Reading an antibody interface with a diatom ClpS domain

The target is the adaptor protein ClpS core domain-containing protein from Coscinodiscophyceae, possibly just one domain of it: MTLSAGPAVLDKPATKKEEKVDKEAKKESAGAKSKGWAVRLYNDPMNKREFVARCLTEVCGLNDGSAYQVMMAAHQFGRSVIGNYHLEMAELYRDQLTEHGLVVDMVPLDDE

The starting binder is an antibody Fv, with heavy-chain and light-chain variable domains: VH: QVQLQQSGAELVKPGASVKLSCKASGYTFTDYDMNWVRQRPEQGLEWIGWIVIPLFLIQYNEKFKGKATLTTDTSSSTAYMQLSRLTSEDSAVYFCARGGYMNYLAYWGQGTLVTVSA VL: DIVMTQSPATLSVTPGDRVSLSCRASQSVGNNLHWYQQKSHESPRLLIKYASDLLSGIPSRFSGSGSGSDFTLSINSVEPEDVGVYYCQNTLSTPYTFGAGTKLELK

The predicted pose of the binder on its target:
């Protein structure tokens, strides 16, 4: 299973609604902050498996076994969860892994 | 709270295209994946695909590649699915459903009936 | 694609009966299996995620069990409101296939 590129033209400029959110009272609208965020890795046939695993170790601090398991799950199943983090850490890891050329996103753990 | 409001029923001729909409409210549209599901009476539910909104990444069920095209408009919190070159086999109810962490579908739109009739 | 096979296709029951609905995957999906209920003219409703995790607001008479490739949805005392079609869904890998459904109806 590989990801299909969509017809979309542009990345979204902002990652979260917080940029226009008034005062701290509105931040709880992103209820995901109370439960955290999953950072997810997508399979990308352009990246070598060893390179992906190394990025996970160097950026996210996964040990070699965990990094390998995350990389292999993305390869086998199309995407996998790197880990669960508070908002600022999830954004940092998402941005840093993207800078290394990996395809990653973040999604709130509150899915019910 | 979380709501997915889908566009109204469509009656179209074979060979035409139709664009269905799914307007989200009650949550941050870009934080979650949007999925589409077809329901034909004889075959139950069929997963069509998902779109990862911030990345513009789309995964289609191979069965629907070339038939369905997924897009979004983040300014209106609306997901779209265009169905092209319609035949009678495409007559169905089409649902949007919000996915997210671990891929189950907790919130569904009300469905849009598409009828393809000569 | 992972094929999800549900049985029986139709189950006729009397209120109060204990029932079990089967879902079998063509290969192991671990616990990446979810159950939905669809009542007449309604959208599907997620009942159980990850084979056995009951969603908030779903009556406790519903339960799920199994892992790997063989799964069961149980209703320990059927109510008239439980009439509908029940679907299982794989989410281990895309396409996220559904079973054909089990129709639960009253005698």
């Amino acid at each position: 299973m590989t990801l299909s590129a969509g017809p979309a033209v542009l990345d979204k400029p902002a990652t979260k609604k917080e940029e226009k959110v008034d005062k701290e009272a509105k931040k709880e609208s992103a209820g995901a902050k109370s439960k955290g965020w999953a950072v997810r890795l997508y399979n990308d046939p352009m990246n070598k498996r060893e390179f992906v695993a190394r990025c996970l170790t160097e950026v996210c601090g996964l040990n070699d076994g965990s990094a390998y398991q995350v990389m292999m799950a993305a390869h086998q199943f199309g995407r996998s969860v790197i880990g669960n983090y508070h908002l600022e850490m999830a954004e940092l890891y998402r941005d840093q892994l993207t800078e290394h050329g990996l395809v990653v996103d973040m999604v709130p753990l509150d899915d019910e | 709270q979380v709501q997915l409001q889908q566009s109204g029923a469509e009656l179209v001729k074979p060979g035409a295209s139709v664009k269905l909409s799914c307007k989200a409210s009650g949550y941050t549209f870009t934080d979650y994946d949007m999925n589409w599901v077809r329901q034909r009476p004889e075959q139950g539910l069929e997963w069509i695909g998902w779109i990862v909104i911030p990345l513009f990444l789309i995964q289609y069920n191979e069965k629907f590649k070339g038939k369905a095209t997924l897009t979004t408009d983040t300014s209106s919190s609306t997901a779209y699915m265009q169905l092209s070159r319609l035949t009678s086999e495409d007559s169905a109810v089409y649902f949007c459903a919000r996915g997210g962490y671990m891929n189950y579908l907790a919130y569904w739109g009300q469905g849009t009936l598409v009828t393809v009739s000569a | 694609d992972i094929v999800m096979t549900q049985s029986p296709a139709t189950l006729s029951v009397t209120p109060g009966d204990r029932v079990s609905l089967s879902c079998r995957a063509s290969q192991s999906v671990g616990n990446n299996l979810h159950w939905y209920q669809q009542k007449s003219h309604e959208s599907p409703r997620l009942l159980i995620k990850y084979a056995s995790d009951l969603l908030s607001g779903i009556p406790s008479r519903f339960s799920g069990s199994g892992s790997g490739s063989d799964f069961t949805l149980s209703i320990n005392s059927v109510e008239p409101e439980d009439v509908g079609v029940y679907y299982c869904q794989n989410t281990l890998s895309t396409p996220y296939t559904f079973g054909a459904g089990t129709k639960l109806e009253l005698k």

Residues are numbered sequentially along each chain, not by an antibody scheme. Every structure and every change in binding here is a computational prediction, and none has been measured.

The site spans a strand surface carrying the target's Trp37, Arg40, Tyr42, Arg79 and Asp105, a helix bearing Phe77, and an acidic tail of Asp110, Asp111 and Glu112. At the start, heavy-chain Asp33 forms salt bridges with Arg40 and Arg79, CDR-H2 gathers around Tyr42, and CDR-H1 and CDR-H3 reach the tail. Light-chain Lys49 pairs with Glu112, while CDR-L3 rests on Phe77. Each design is compared with the parent, meaning the best design so far.

1. Is heavy-chain p.Pro54Tyr harmful or helpful? Helpful, the prediction says. This CDR-H2 proline has no steady contact, whereas tyrosine lies against the target's Val21, Arg94 and Asp105 and hydrogen-bonds to Arg94. A long ring with a polar tip plausibly suits these charged neighbours. The pose shifts, bringing heavy-chain Leu55 onto the target's Val104, and this design becomes the parent.

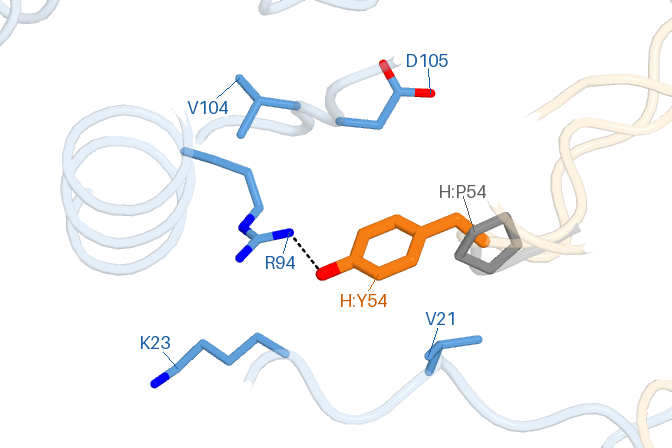
Heavy-chain p.Pro54Tyr near the target's Val21, Arg94 and Asp105, with the old binder laid onto the new pose, the old side chain gray, the new one orange and target residues blue. Only one of the repeated predictions is pictured each time, with dashes for its possible hydrogen bonds; the discussion ignores those that don't recur across predictions.

2. Does heavy-chain p.Tyr54Trp + p.Leu55Gln + p.Ile58Val weaken or strengthen binding? It is predicted to weaken it greatly. In the parent, Leu55 nestles among the target's Tyr42, Val103, Val104 and Asp105, and Ile58 makes a backbone hydrogen bond with Asp11. The variant cannot be placed on the target with confidence, so there are no new contacts to read. Polar glutamine may suit that largely greasy patch poorly, but the three mutations cannot be separated. The parent stays.

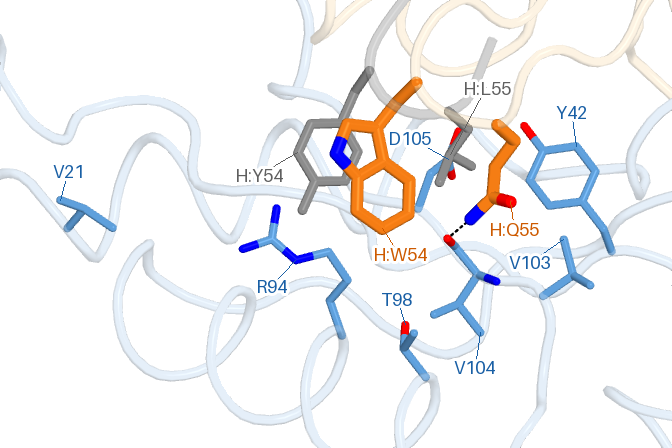
Heavy-chain p.Tyr54Trp and p.Leu55Gln, with the target's Tyr42, Arg94, Val104 and Asp105.

3. Up, down or flat: where does heavy-chain p.Tyr32Arg send predicted binding? Up. The CDR-H1 tyrosine touches the target's Val107 and Pro108 and hydrogen-bonds to Asp110. Arginine keeps the Pro108 contact and hydrogen-bonds to that residue's backbone, and its positive charge probably suits the acidic tail nearby. As the pose shifts, heavy-chain Tyr101 gains a backbone hydrogen bond to the target's Arg40, and heavy-chain Met102 meets Val81. Arg32 is carried forward.

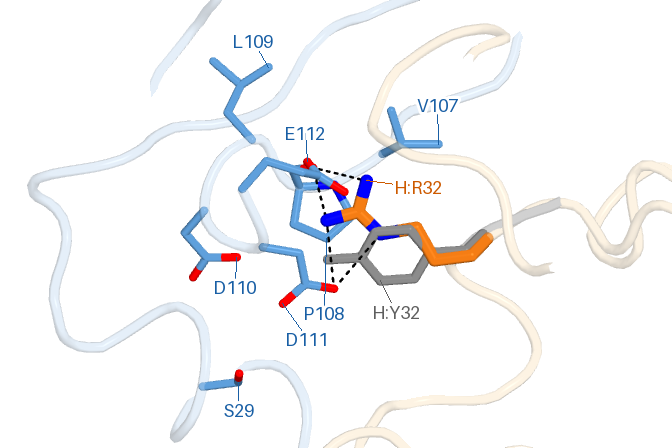
Heavy-chain p.Tyr32Arg beside the target's Val107, Pro108 and Asp110.

4. Does heavy-chain p.Tyr54Asn + p.Leu55Phe + p.Met102Pro loosen the hold on the target? Yes, the predicted hold is much reduced. The parent uses these residues to cover the target's Arg94, Tyr42 and Val81, respectively, and the variant has no reliable modelled placement. This is the second steep fall involving both Tyr54 and Leu55, although a proline constraining CDR-H3 could also be responsible. None of the three is kept.

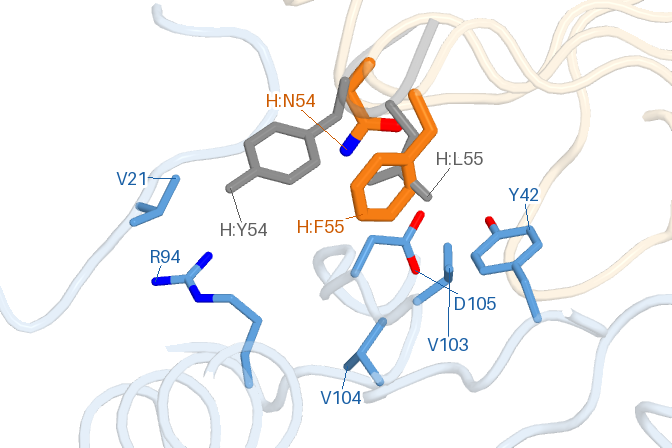
Heavy-chain p.Tyr54Asn and p.Leu55Phe, with the target's Tyr42, Arg94, Val104 and Asp105.

5. Does heavy-chain p.Tyr101Asp undermine what the parent does well? No, in the model it keeps pace. Aspartate gives up the ring's contact with the target's Ala38 but retains the Leu109 contact and the backbone hydrogen bond to Arg40. This CDR-H3 position seems to depend more on its backbone than on an aromatic side chain. The parent is unchanged.

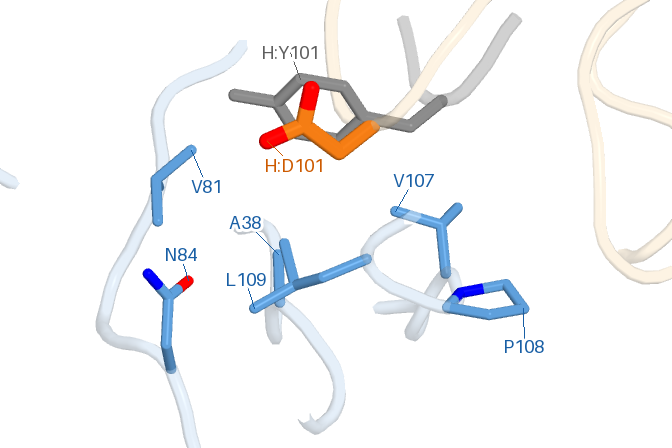
Heavy-chain p.Tyr101Asp near the target's Ala38 and Leu109.

6. Is heavy-chain p.Asp31Ser likely to strengthen binding? No, it is predicted to be about neutral. Aspartate touches the target's Trp37 and Pro108, while the shorter serine reaches only Pro108. In the shifted pose, heavy-chain Arg32 and Tyr104 gain hydrogen bonds to the tail, perhaps offsetting the loss. Serine is not adopted.

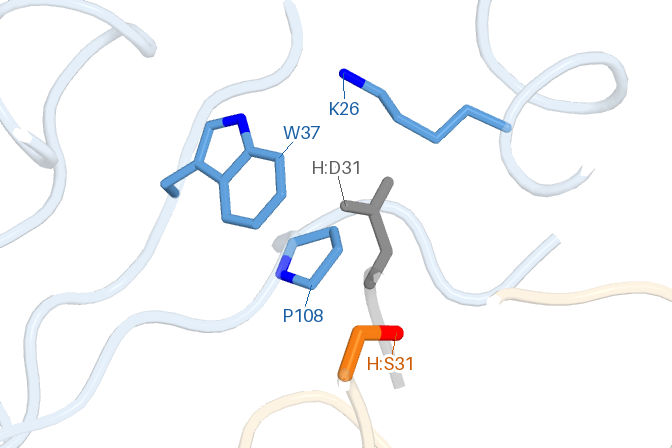
Heavy-chain p.Asp31Ser beside the target's Trp37 and Pro108.

7. Is heavy-chain p.Asp31Tyr + p.Tyr101Val + light-chain p.Ser93Ile harmful or helpful? Helpful, by the computation. Tyr31 offers an aromatic face to the target's Trp37 and Pro108, and Val101 preserves the backbone bond to Arg40. In CDR-L3, where serine only grazes the target's Phe77, isoleucine settles against it and also reaches Ser4. Better matching of nonpolar surfaces is a reasonable explanation, but no single mutation can take the credit. All three enter the parent.

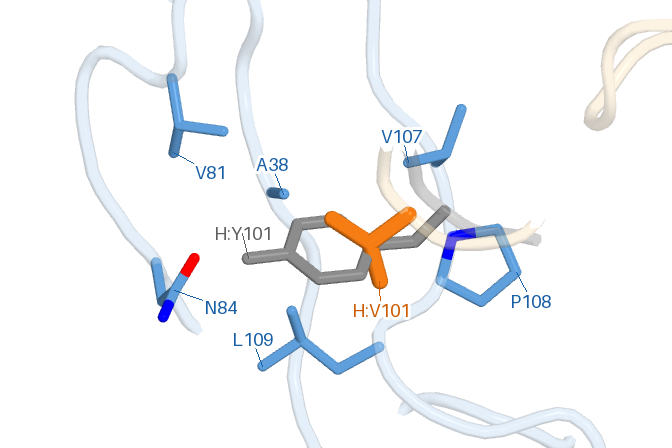
Heavy-chain p.Tyr101Val near the target's Ala38, Val107 and Leu109.

8. Does heavy-chain p.Phe56Asp weaken or strengthen binding? Neither; predicted binding is steady. The CDR-H2 phenylalanine brushes the target's Pro13 and Glu18, while aspartate forms salt bridges with Lys12 and Lys17. These lysines lie in the highly charged N-terminal stretch, outside the main site, where ion pairs may gain little over contact with water. The parent keeps Phe56.

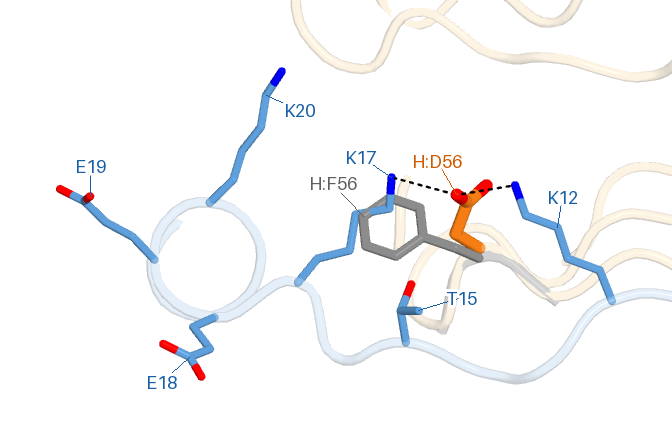
Heavy-chain p.Phe56Asp with the target's Lys12, Lys17 and Glu18.

9. Does predicted binding go up, down or stay flat with heavy-chain p.Thr30Met + p.Ile58Tyr + p.Tyr107Leu? It stays flat. Met30 finds the target's Val21, where threonine has no steady partner. Position 58 loses its backbone bond to Asp11, and position 107 loses its contact with Asp111, as the pose shifts. Either these contacts matter little or gains and losses cancel, and the parent stands.

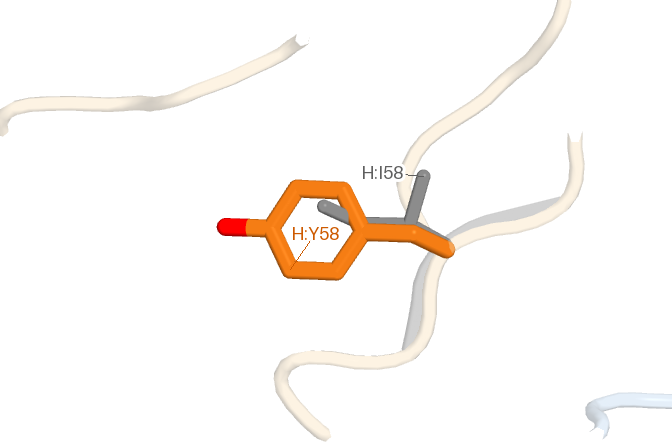
Heavy-chain p.Ile58Tyr, with the old binder laid onto the new pose and no target residue close enough to draw.

10. Does heavy-chain p.Trp50Tyr + p.Tyr104Pro reduce the hold on the target? No, the modelled hold becomes firmer. In CDR-H2, Tyr50 keeps tryptophan's contact with the target's Arg79 and adds a hydrogen bond. In CDR-H3, Pro104 meets Glu112, where tyrosine has no steady contact. The pose shifts, and heavy-chain Arg32 now bonds to the backbone of the target's Asp110 and Asp111. Heavy-chain Arg98 trades its salt bridge with Asp111 for a backbone bond. This grip on the tail's main chain may explain the gain, and both mutations are carried forward without separate credit.

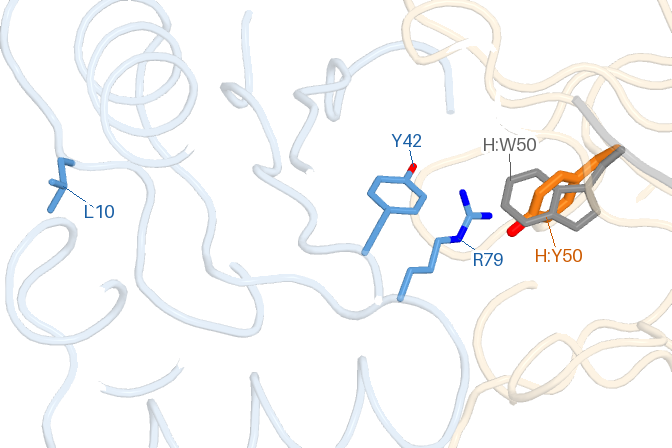
Heavy-chain p.Trp50Tyr near the target's Tyr42 and Arg79.

11. Does heavy-chain p.Arg32Lys + p.Tyr107Phe + light-chain p.Leu92Met undermine the parent's strengths? Yes, predicted binding falls. Arginine bonds to the backbone of the target's Pro108, Asp110 and Asp111; lysine keeps only the first of these and forms a salt bridge with Asp111. Phe107 moves from Asp111 to Glu112, and light-chain Met92 stays on Phe77. Arginine's broad, branched tip may matter more than its charge alone, though the other mutations cloud that inference. The parent is retained.

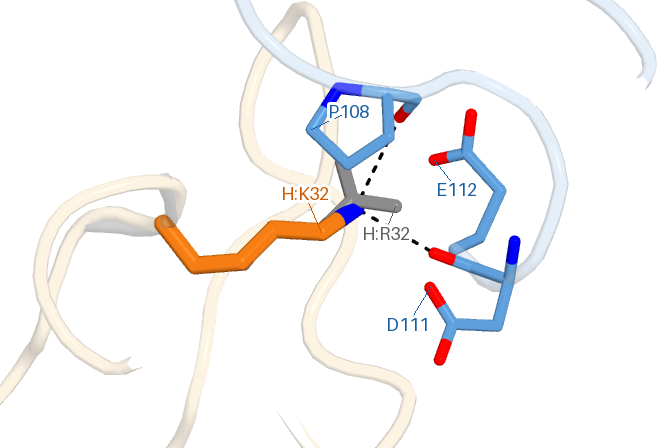
Heavy-chain p.Arg32Lys with the target's Pro108, Asp111 and Glu112, the old binder laid onto the new pose.

12. Is heavy-chain p.Gly100Ser likely to strengthen binding? No, it is predicted to weaken it severely. This CDR-H3 glycine only skims the target's Arg40 and Glu112, and serine only skims Asp110. Yet the pose shifts, and heavy-chain Arg32 and Arg98 both lose their bonds to the Asp111 backbone. Perhaps the loop needs glycine's flexibility, or the space it leaves. Serine is dropped.

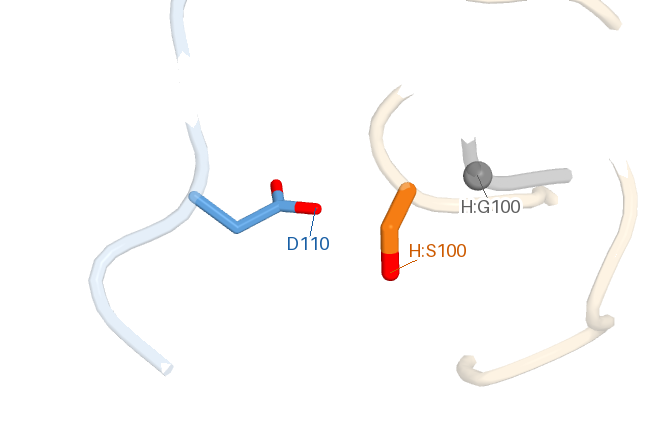
Heavy-chain p.Gly100Ser near the target's Asp110, the old binder laid onto the new pose.

13. Is heavy-chain p.Gly100Tyr harmful or helpful? Very harmful, according to the model. Tyrosine makes more contact than glycine, lying against the target's Asp111 and Glu112. But the same two bonds to the Asp111 backbone disappear, along with the bond from heavy-chain Arg32 to Asp110. Since small and large replacements both fare badly, having any side chain here may be the trouble. Gly100 remains.

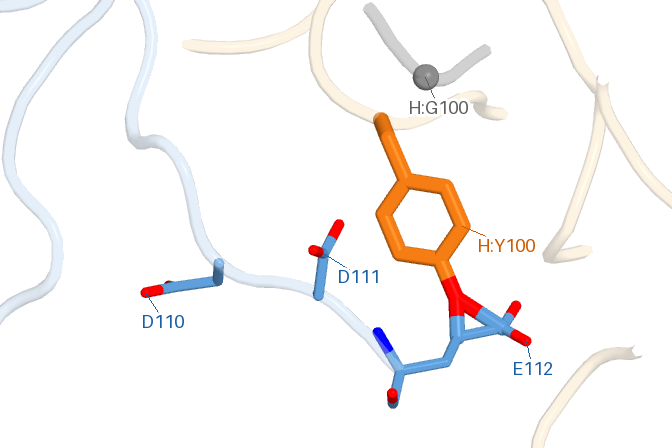
Heavy-chain p.Gly100Tyr with the target's Asp110, Asp111 and Glu112, the old binder laid onto the new pose.

14. Does heavy-chain p.Tyr31Trp weaken or strengthen binding? Neither, as far as the prediction goes. Despite a shift in pose, tryptophan lies against the target's Trp37 and Pro108 just as tyrosine does. The larger ring finds no new partner, and the parent keeps Tyr31.

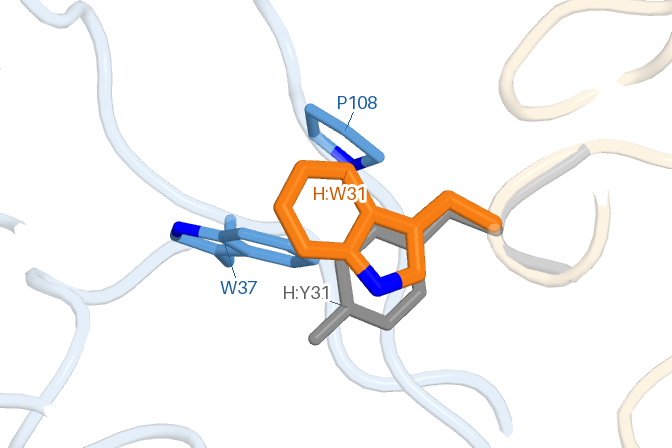
Heavy-chain p.Tyr31Trp beside the target's Trp37 and Pro108, the old binder laid onto the new pose.

15. Up, down or flat for heavy-chain p.Tyr31Val + p.Tyr54His? Predicted binding goes down. Val31 no longer reaches the target's Trp37, and His54 keeps Asp105 but loses Arg94. Heavy-chain Leu55 also leaves the target's Val103 and Val104. Serine at position 31 loses Trp37 without a net cost in design 6, so position 54 is the likelier cause, though it is not isolated. Both tyrosines stay.

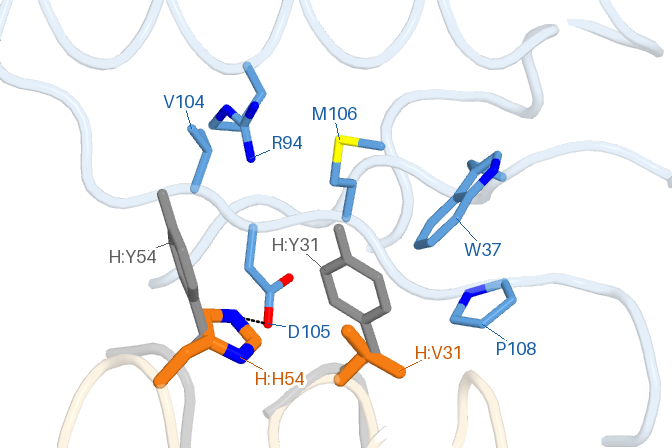
Heavy-chain p.Tyr31Val and p.Tyr54His, with the target's Trp37, Arg94, Asp105 and Pro108.

16. Does heavy-chain p.Leu57Phe + p.Gly100His loosen the binder's hold? Yes, the computed hold is far weaker. Phe57 touches the target's Tyr42, as leucine does. His100 contacts Leu109 and Asp111 and bonds to the Leu109 backbone, but heavy-chain Arg32 and Arg98 again lose the Asp111 backbone, forming salt bridges instead. The resemblance to designs 12 and 13 points to the loss of glycine. The parent stands.

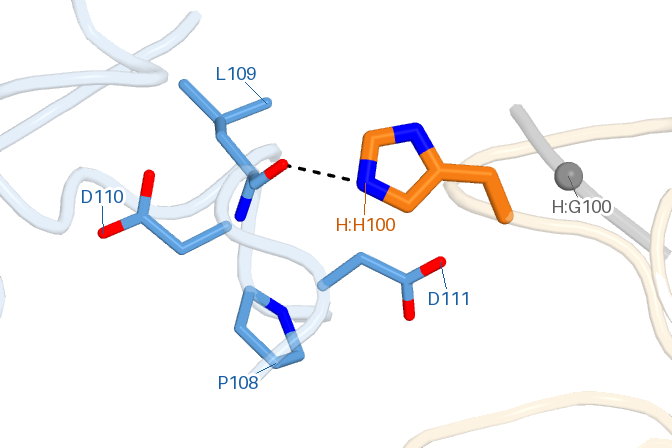
Heavy-chain p.Gly100His with the target's Leu109, Asp110 and Asp111, the old binder laid onto the new pose.

17. Does heavy-chain p.Tyr31Arg + p.Met102Pro + light-chain p.Ile93Phe undermine what the parent achieves? Yes, and heavily, in the prediction. The binder adopts a different pose. Arg31 keeps the target's Trp37 but loses Pro108, Pro102 touches Ala38 in place of Val81, and light-chain Phe93 remains on Phe77. Proline at 102 also appears in design 4, which makes it a suspect, but it is never tested alone. These mutations are discarded.

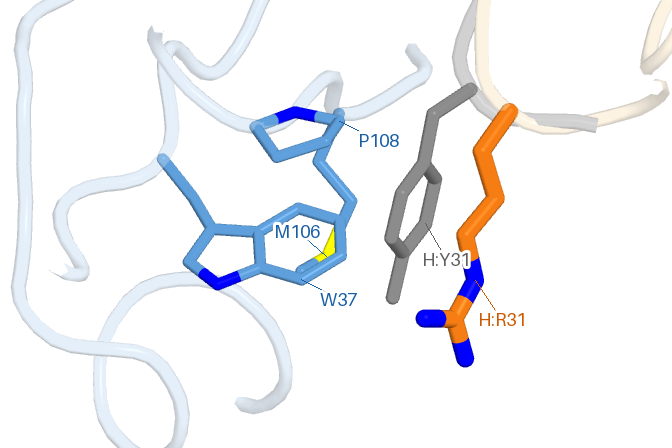
Heavy-chain p.Tyr31Arg near the target's Trp37 and Pro108.

The best overall is design 10, predicted to bind far better than the start, with a confidently modelled interface. It carries heavy-chain p.Asp31Tyr + p.Tyr32Arg + p.Trp50Tyr + p.Pro54Tyr + p.Tyr101Val + p.Tyr104Pro + light-chain p.Ser93Ile.

Its sequence is: VH: QVQLQQSGAELVKPGASVKLSCKASGYTFTYRDMNWVRQRPEQGLEWIGYIVIYLFLIQYNEKFKGKATLTTDTSSSTAYMQLSRLTSEDSAVYFCARGGVMNPLAYWGQGTLVTVSA VL: DIVMTQSPATLSVTPGDRVSLSCRASQSVGNNLHWYQQKSHESPRLLIKYASDLLSGIPSRFSGSGSGSDFTLSINSVEPEDVGVYYCQNTLITPYTFGAGTKLELK

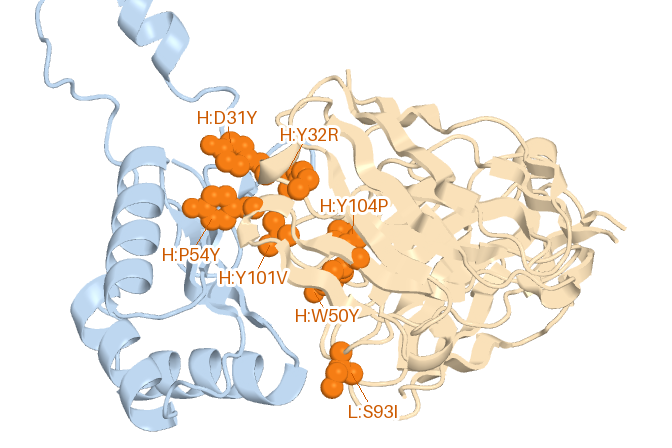
The whole final complex, with the target pale blue, the binder pale orange and side chains that differ from the start as orange spheres.

What, then, does this target want? Along its acidic tail, the predictions favor hydrogen bonds to the backbone, supplied by heavy-chain Arg32 and Arg98, with glycine at heavy-chain 100. Across the strands, they favor heavy-chain Tyr54 against the target's Arg94 and Asp105, beside Leu55 on the patch around Tyr42. The best design also meets the target's Arg79 with heavy-chain Tyr50, Glu112 with heavy-chain Pro104, and Phe77 with nonpolar light-chain Leu92 and Ile93. Its salt bridges from heavy-chain Asp33 and light-chain Lys49 are present from the start, though never tested by mutation.

Heavy-chain positions 31 and 101 appear more tolerant, with 101 keeping its backbone bond to the target's Arg40 as tyrosine, aspartate or valine. The predictions argue most clearly against replacing Gly100 and, less conclusively, against changing Tyr54 and Leu55 or putting proline at 102. Extra salt bridges, whether to the target's N-terminal lysines or in place of backbone bonds to its tail, come with no predicted gain.